# Recognition of ribosomal protein S24e by a helical minibinder

The site on 30S ribosomal protein S24e posed a problem of mixed chemistry. Aromatic and aliphatic side chains lay among lysines, arginines and glutamates on its strands and loops, so a partner had to cover nonpolar surface while accommodating charges of both signs.

Target sequence: MKIEVKSENYNKFLKRKELRLDIVHPEESTPAMAVVQQYIAKEKSVPVEKTEIIEIISSRGSPTSKCLAFLWDEKIVKDLSKKEEPKEPAQ

Starting binder, 67 residues: SMEDLPLSPEQRQELEEAADDIADEIRRRYGRVSRRSVEKYVEEFADNLGEYAEAIRDYILEKYVNQ

Predicted structure:
């Protein structure tokens, strides 16, 4: 899969970079949000926990999907590749 | 509200445009723009919004909720 940045804008009020991307995935189904999150974080050299995927919209009959993603300056978001572990009470 | 902030006309326009974009983001995150979803967003993002949080909340409520 390849990512093509269509627009990049900094939101000074929310302190985040806003990315609109095309994801090109020939011979593959639409990638999961967790996969895209890891890929964007690696490509942009930012922590996964500061990379938020808002939506991925596929096109019928096309190997291209549209993605809206945020790169946060300080806000921490969930790493979607990690399974959530509830804290068990001692009792 | 936006009237309580020391904003130039250009700064006010930028803040209003940002608030309109935030209303769209609220709809994407929560499905709709309502008092509850607006307040949930502003509470979650208060640190990022800083001094603009109340003005943005009030603008969105007036324009998109309180009709």
């Amino acid at each position: 899969m390849k990512i093509e940045v269509k627009s990049e804008n900094y939101n000074k009020f929310l302190k985040r970079k806003e990315l609109r991307l095309d994801i090109v995935h020939p011979e593959e189904s639409t990638p999961a949000m967790a996969v895209v999150q890891q890929y964007i974080a690696k490509e942009k050299s930012v922590p996964v926990e500061k990379t938020e995927i808002i939506e991925i919209i596929s096109s019928r009959g096309s190997p291209t999907s549209k993605c809206l993603a945020f790169l946060w300056d300080e806000k921490i978001v969930k790493d979607l590749s990690k399974k959530e572990e509830p804290k068990e009470p001692a009792q | 509200s936006m009237e309580d902030l020391p904003l130039s006309p250009e700064q006010r326009q930028e803040l209003e445009e940002a608030a309109d974009d935030i209303a769209d983001e609220i709809r994407r995150r929560y499905g709709r723009v309502s008092r509850r979803s607006v307040e949930k967003y502003v509470e979650e993002f208060a640190d990022n919004l800083g001094e603009y949080a109340e003005a943005i909340r009030d603008y969105i409520l007036e324009k998109y909720v309180n009709q």

All structures and binding outcomes described here were computed by prediction, and none was measured. Each design was made from, and compared with, the baseline: the best design so far, replaced only when another improved on it.

## A18M

A18M was predicted to render the binder less potent than the baseline. Ala18, in the binder's first helix, had rested against target Phe13, whereas the methionine variant could not be placed reliably. The longer side chain probably lacked room.

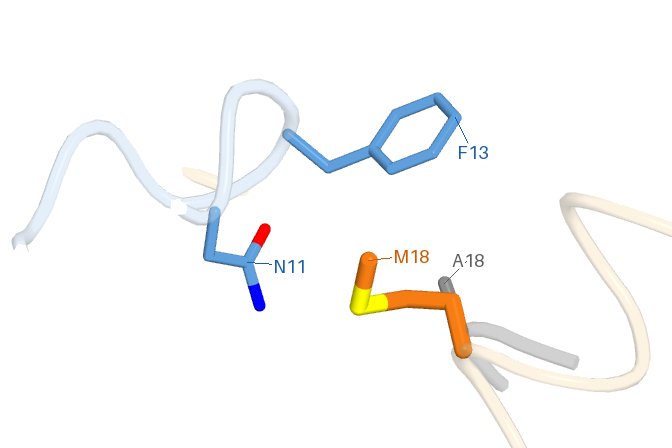
A18M beside target Asn11 and Phe13, with the old side chain gray, the new one orange and target residues blue. These views use one predicted model apiece and draw its polar contacts as dashes; the text counts only contacts that most of the models share.

## L15I

The L15I variant showed essentially unchanged binding in the model. Leucine and isoleucine both met target Phe13 from the first helix, suggesting that this contact tolerated a shift in branching. Leu15 was retained.

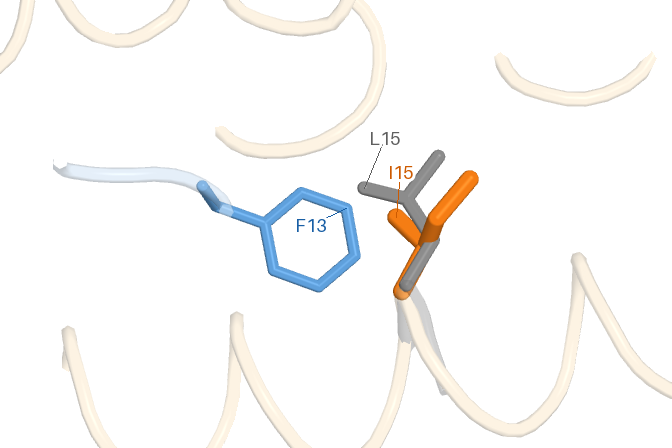
L15I next to target Phe13.

## E14F

With E14F, predicted binding was greatly weakened relative to the baseline. Glu14 in the first helix had formed a salt bridge with target Lys12. Phenylalanine offered no charge to pair with that lysine, which may explain why no dependable binding mode emerged.

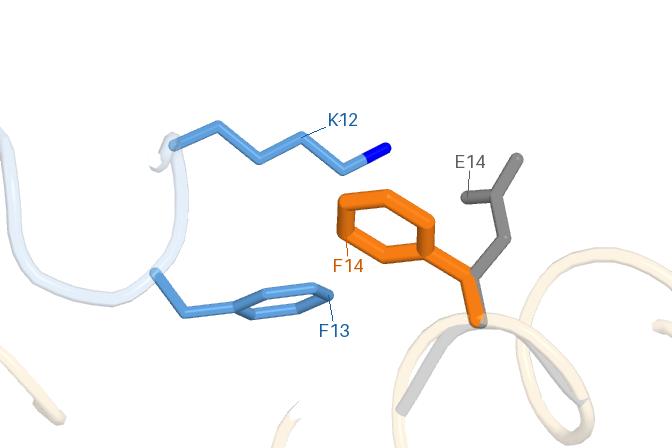
E14F laid onto the earlier pose, with target Lys12 and Phe13.

## N48W

Relative to the baseline, N48W made the modelled interaction neither clearly stronger nor weaker. Asn48, in the second helix, had hydrogen-bonded to the backbone of target Leu14 and touched both that residue and Trp72. Tryptophan gave up the bond, kept the packing and reached target Lys75, perhaps an even exchange. Asn48 stayed.

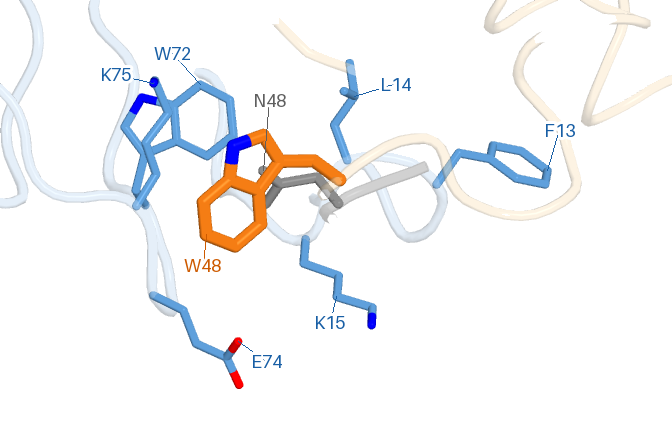
N48W among target Leu14, Lys15, Trp72 and Lys75.

## F45H

F45H was expected to make the binder more potent, and it entered the baseline. Phe45 in the second helix had lain against target Trp72 and Lys75. Histidine kept the Trp72 contact, added target Leu14 and hydrogen-bonded to Lys75. A smaller, polar ring apparently suited this boundary between nonpolar and charged surface.

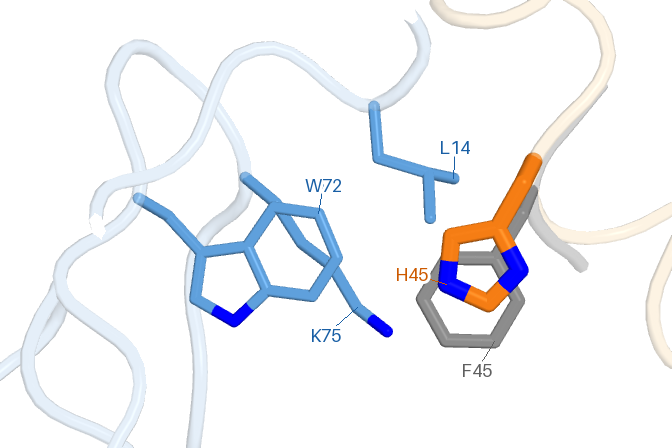
F45H with target Leu14, Trp72 and Lys75.

## A18F

The A18F variant showed far poorer predicted binding. Alanine's contact with target Phe13 gave way to an uncertain placement of the binder. Together with the methionine result, this suggested that the first helix approached the target too closely to admit bulk here.

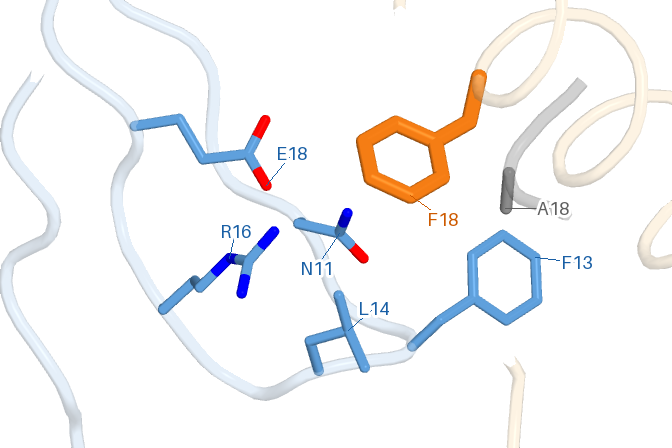
A18F near target Asn11, Phe13, Leu14 and Arg16.

## L49Q

With L49Q, computed binding fell far below the baseline. Leu49 in the second helix had covered target Phe13 and Leu14, and the glutamine variant found no convincing fit. Burying a polar amide against these nonpolar side chains was probably costly.

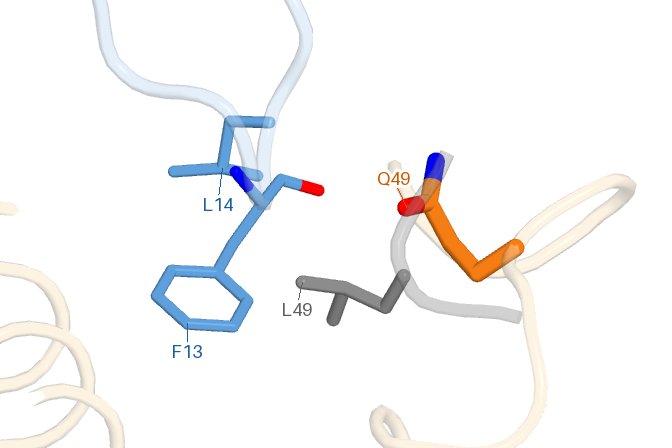
L49Q superimposed on the earlier pose, with target Phe13 and Leu14.

## Y41F

Y41F made the predicted interaction stronger and was carried forward. Both rings contacted target Leu14 from the second helix, while binder Asn48 gained a contact with target Lys15. Losing the hydroxyl may have suited the nonpolar surroundings, although the contacts at position 41 did not themselves explain the gain.

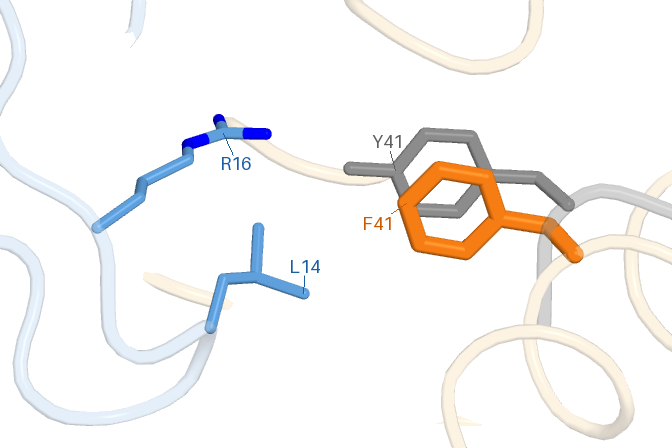
Y41F beside target Leu14 and Arg16.

## F41M

F41M was predicted to leave the binder much less potent. Phe41 had leaned on target Leu14, but with methionine the complex was poorly defined. A flexible chain apparently could not replace the flat, rigid ring that tyrosine and phenylalanine shared.

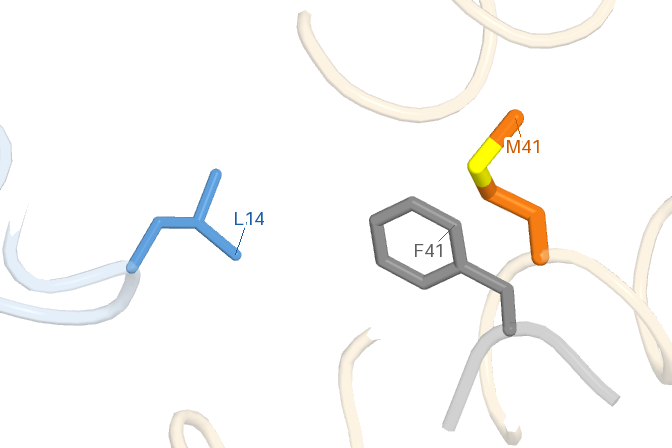
F41M next to target Leu14.

## E14Y+N48H

The E14Y+N48H variant showed much poorer binding in the model. It removed both the glutamate paired with target Lys12 and the asparagine that bonded to the target's Leu14 backbone and touched Lys15. No trustworthy arrangement resulted. The earlier E14F design cast suspicion on position 14, but the two mutations were not separated.

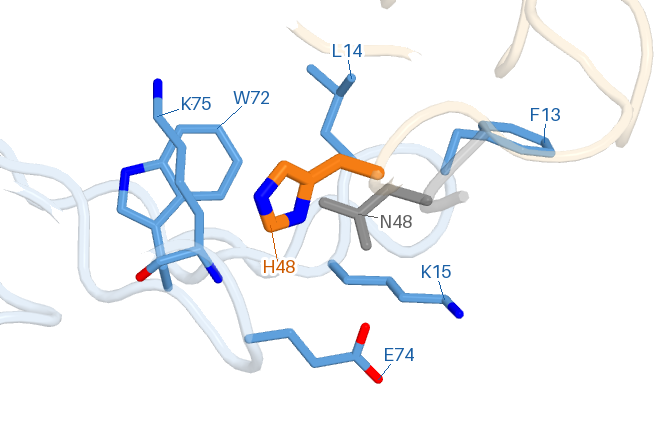
N48H among target Leu14, Lys15, Trp72 and Lys75.

## I22M+R28E

For I22M+R28E, predicted binding was weakened relative to the baseline. In the first helix, Met22 preserved isoleucine's contact with target Leu14. Arg28 had only grazed target Ile54, and Glu28 found no lasting partner. Neighbouring binder Arg29 lost its salt bridge to target Glu52, along with its proximity to the target's like-charged Arg16 and Lys75. The lost bridge may have mattered, but neither mutation could be blamed alone.

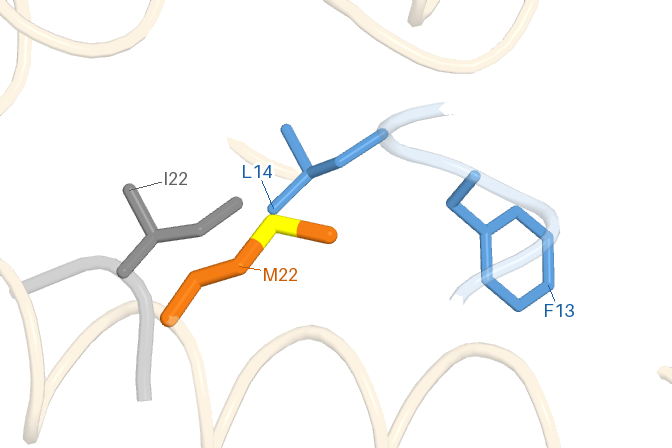
I22M with target Phe13 and Leu14.

## D47N

D47N left the computed interaction about as strong as the baseline and was not kept. Aspartate and asparagine alike merely brushed target Lys15 from the second helix, so this peripheral charge seemed to contribute little.

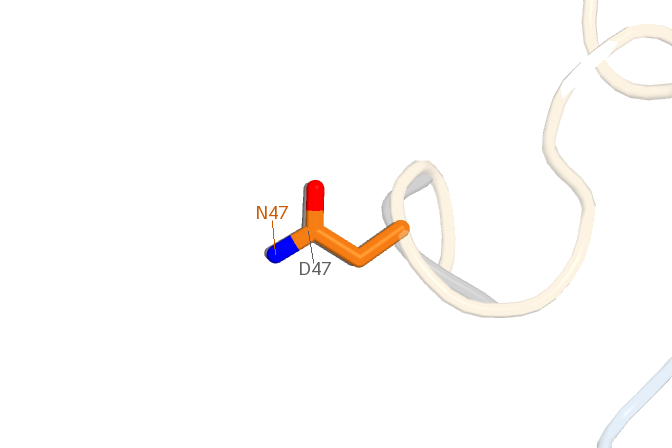
D47N, with no target residue near enough to be drawn.

## L49A

L49A was expected to render the binder far less potent. Alanine scarcely reached target Phe13 and Leu14, which leucine had covered, and binder Asn48 lost its contact with target Lys15. Read alongside L49Q, this implied that the position needed both bulk and nonpolar character.

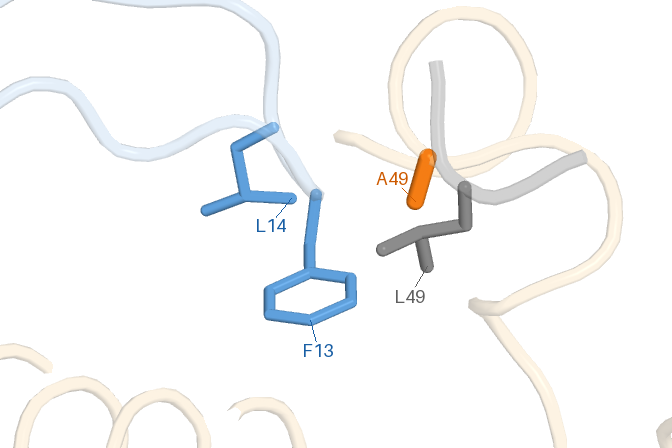
L49A facing target Phe13 and Leu14.

## H45W

The H45W variant showed far poorer predicted binding. Tryptophan retained target Leu14 but lost histidine's contact with Trp72 and hydrogen bond to Lys75, and the binder shifted. Binder Ala18 gained a backbone hydrogen bond to target Asn11, while binder Asp21 bonded to target Asn9 and approached the target's like-charged Glu18. The salt bridges from binder Glu14 and Arg29 to target Lys12 and Glu52 disappeared. The indole was probably too large for a place that had accepted single rings.

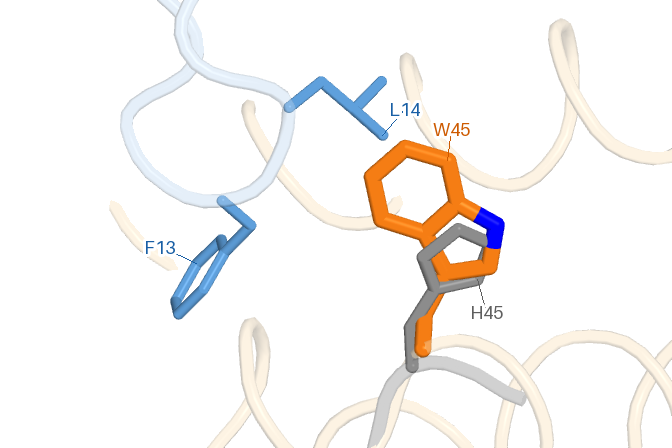
H45W with target Phe13 and Leu14, the old binder laid onto the new pose.

## N48I

With N48I, modelled binding was improved, and the design became the baseline. Isoleucine surrendered the hydrogen bond to the target's Leu14 backbone but extended the packing from Leu14 and Lys15 to Trp72 and Lys75. Binder Leu49 meanwhile lost touch with target Phe13. Since tryptophan had brought no gain in an earlier baseline, a compact shape may have mattered as well as hydrophobicity.

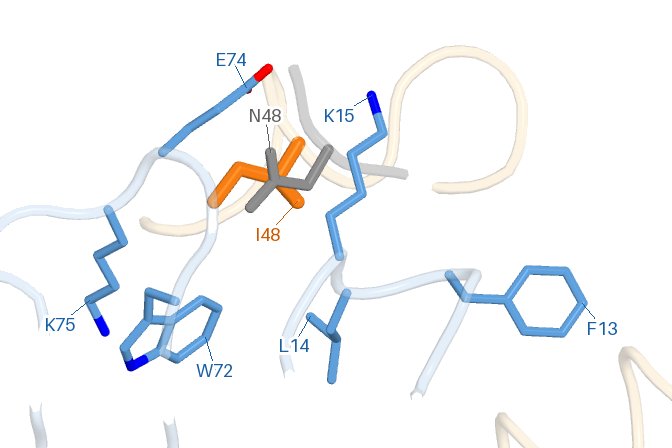
N48I among target Leu14, Lys15, Trp72 and Lys75.

## R28L+N66D

Relative to the baseline, R28L+N66D made the predicted interaction stronger, and both mutations were kept. In that baseline, Arg28 had paired with target Glu55 while lying near the positive target Arg20. Leucine instead packed against target Ile54 and Glu55, plausibly relieving repulsion at the price of a salt bridge. Binder position 66, in a loop, had no persistent target contact before or after. The contacts pointed toward position 28, but no design isolated its effect.

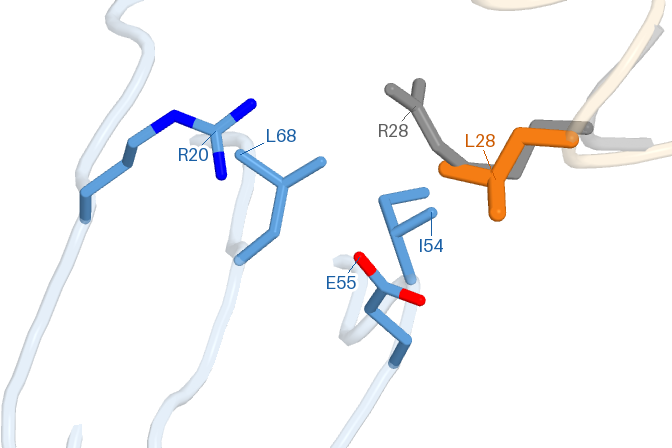
R28L with target Arg20, Ile54, Glu55 and Leu68.

## E25Y

E25Y was predicted to make the binder far less potent. Glu25 in the first helix had formed a salt bridge with target Arg16 while lying against target Phe70. With tyrosine, the model could not settle on a complex, perhaps because of the lost charge, the added bulk or both.

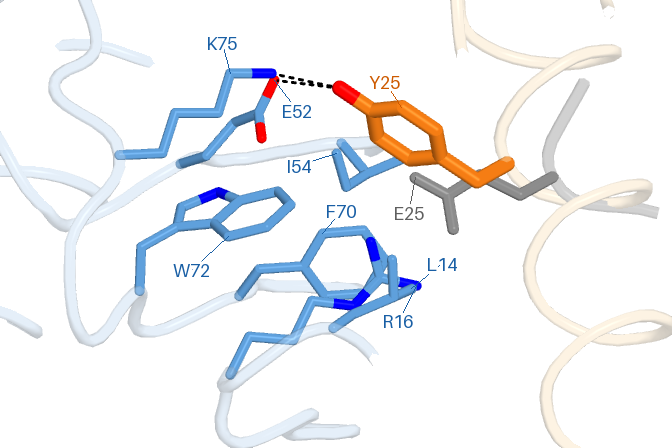
E25Y near target Arg16, Glu52, Phe70 and Trp72.

## What the target asked of a binder

The best design carried R28L+Y41F+F45H+N48I+N66D. It was predicted to bind far better than the starting design, through a confidently modelled interface.

Final sequence: SMEDLPLSPEQRQELEEAADDIADEIRLRYGRVSRRSVEKFVEEHADILGEYAEAIRDYILEKYVDQ

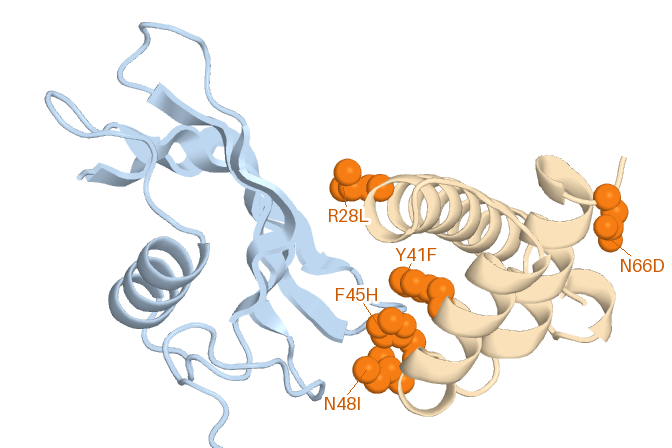
The final complex, with the target pale blue, the binder pale orange and side chains that differ from the start as orange spheres.

The predictions favored a closely fitted nonpolar cover for target Phe13 and Leu14. Binder Leu15, Ala18 and Tyr52 met the former, and Ile22, Phe41, Ile48 and Leu49 met the latter. The preferred side chains were small at 18, aromatic without a hydroxyl at 41, and branched and aliphatic at 48 and 49. At 45, histidine combined packing with a hydrogen bond to target Lys75.

Around this core, the favored design paired binder Glu14, Glu25, Arg29 and Glu44 with target Lys12, Arg16, Glu52 and Lys75, respectively. Leucine at 28 was also favored, though tested only alongside N66D. The predictions argued against aromatic replacements for the glutamates at 14 and 25, bulk at 18, methionine at 41, tryptophan at 45, and a small or polar residue at 49.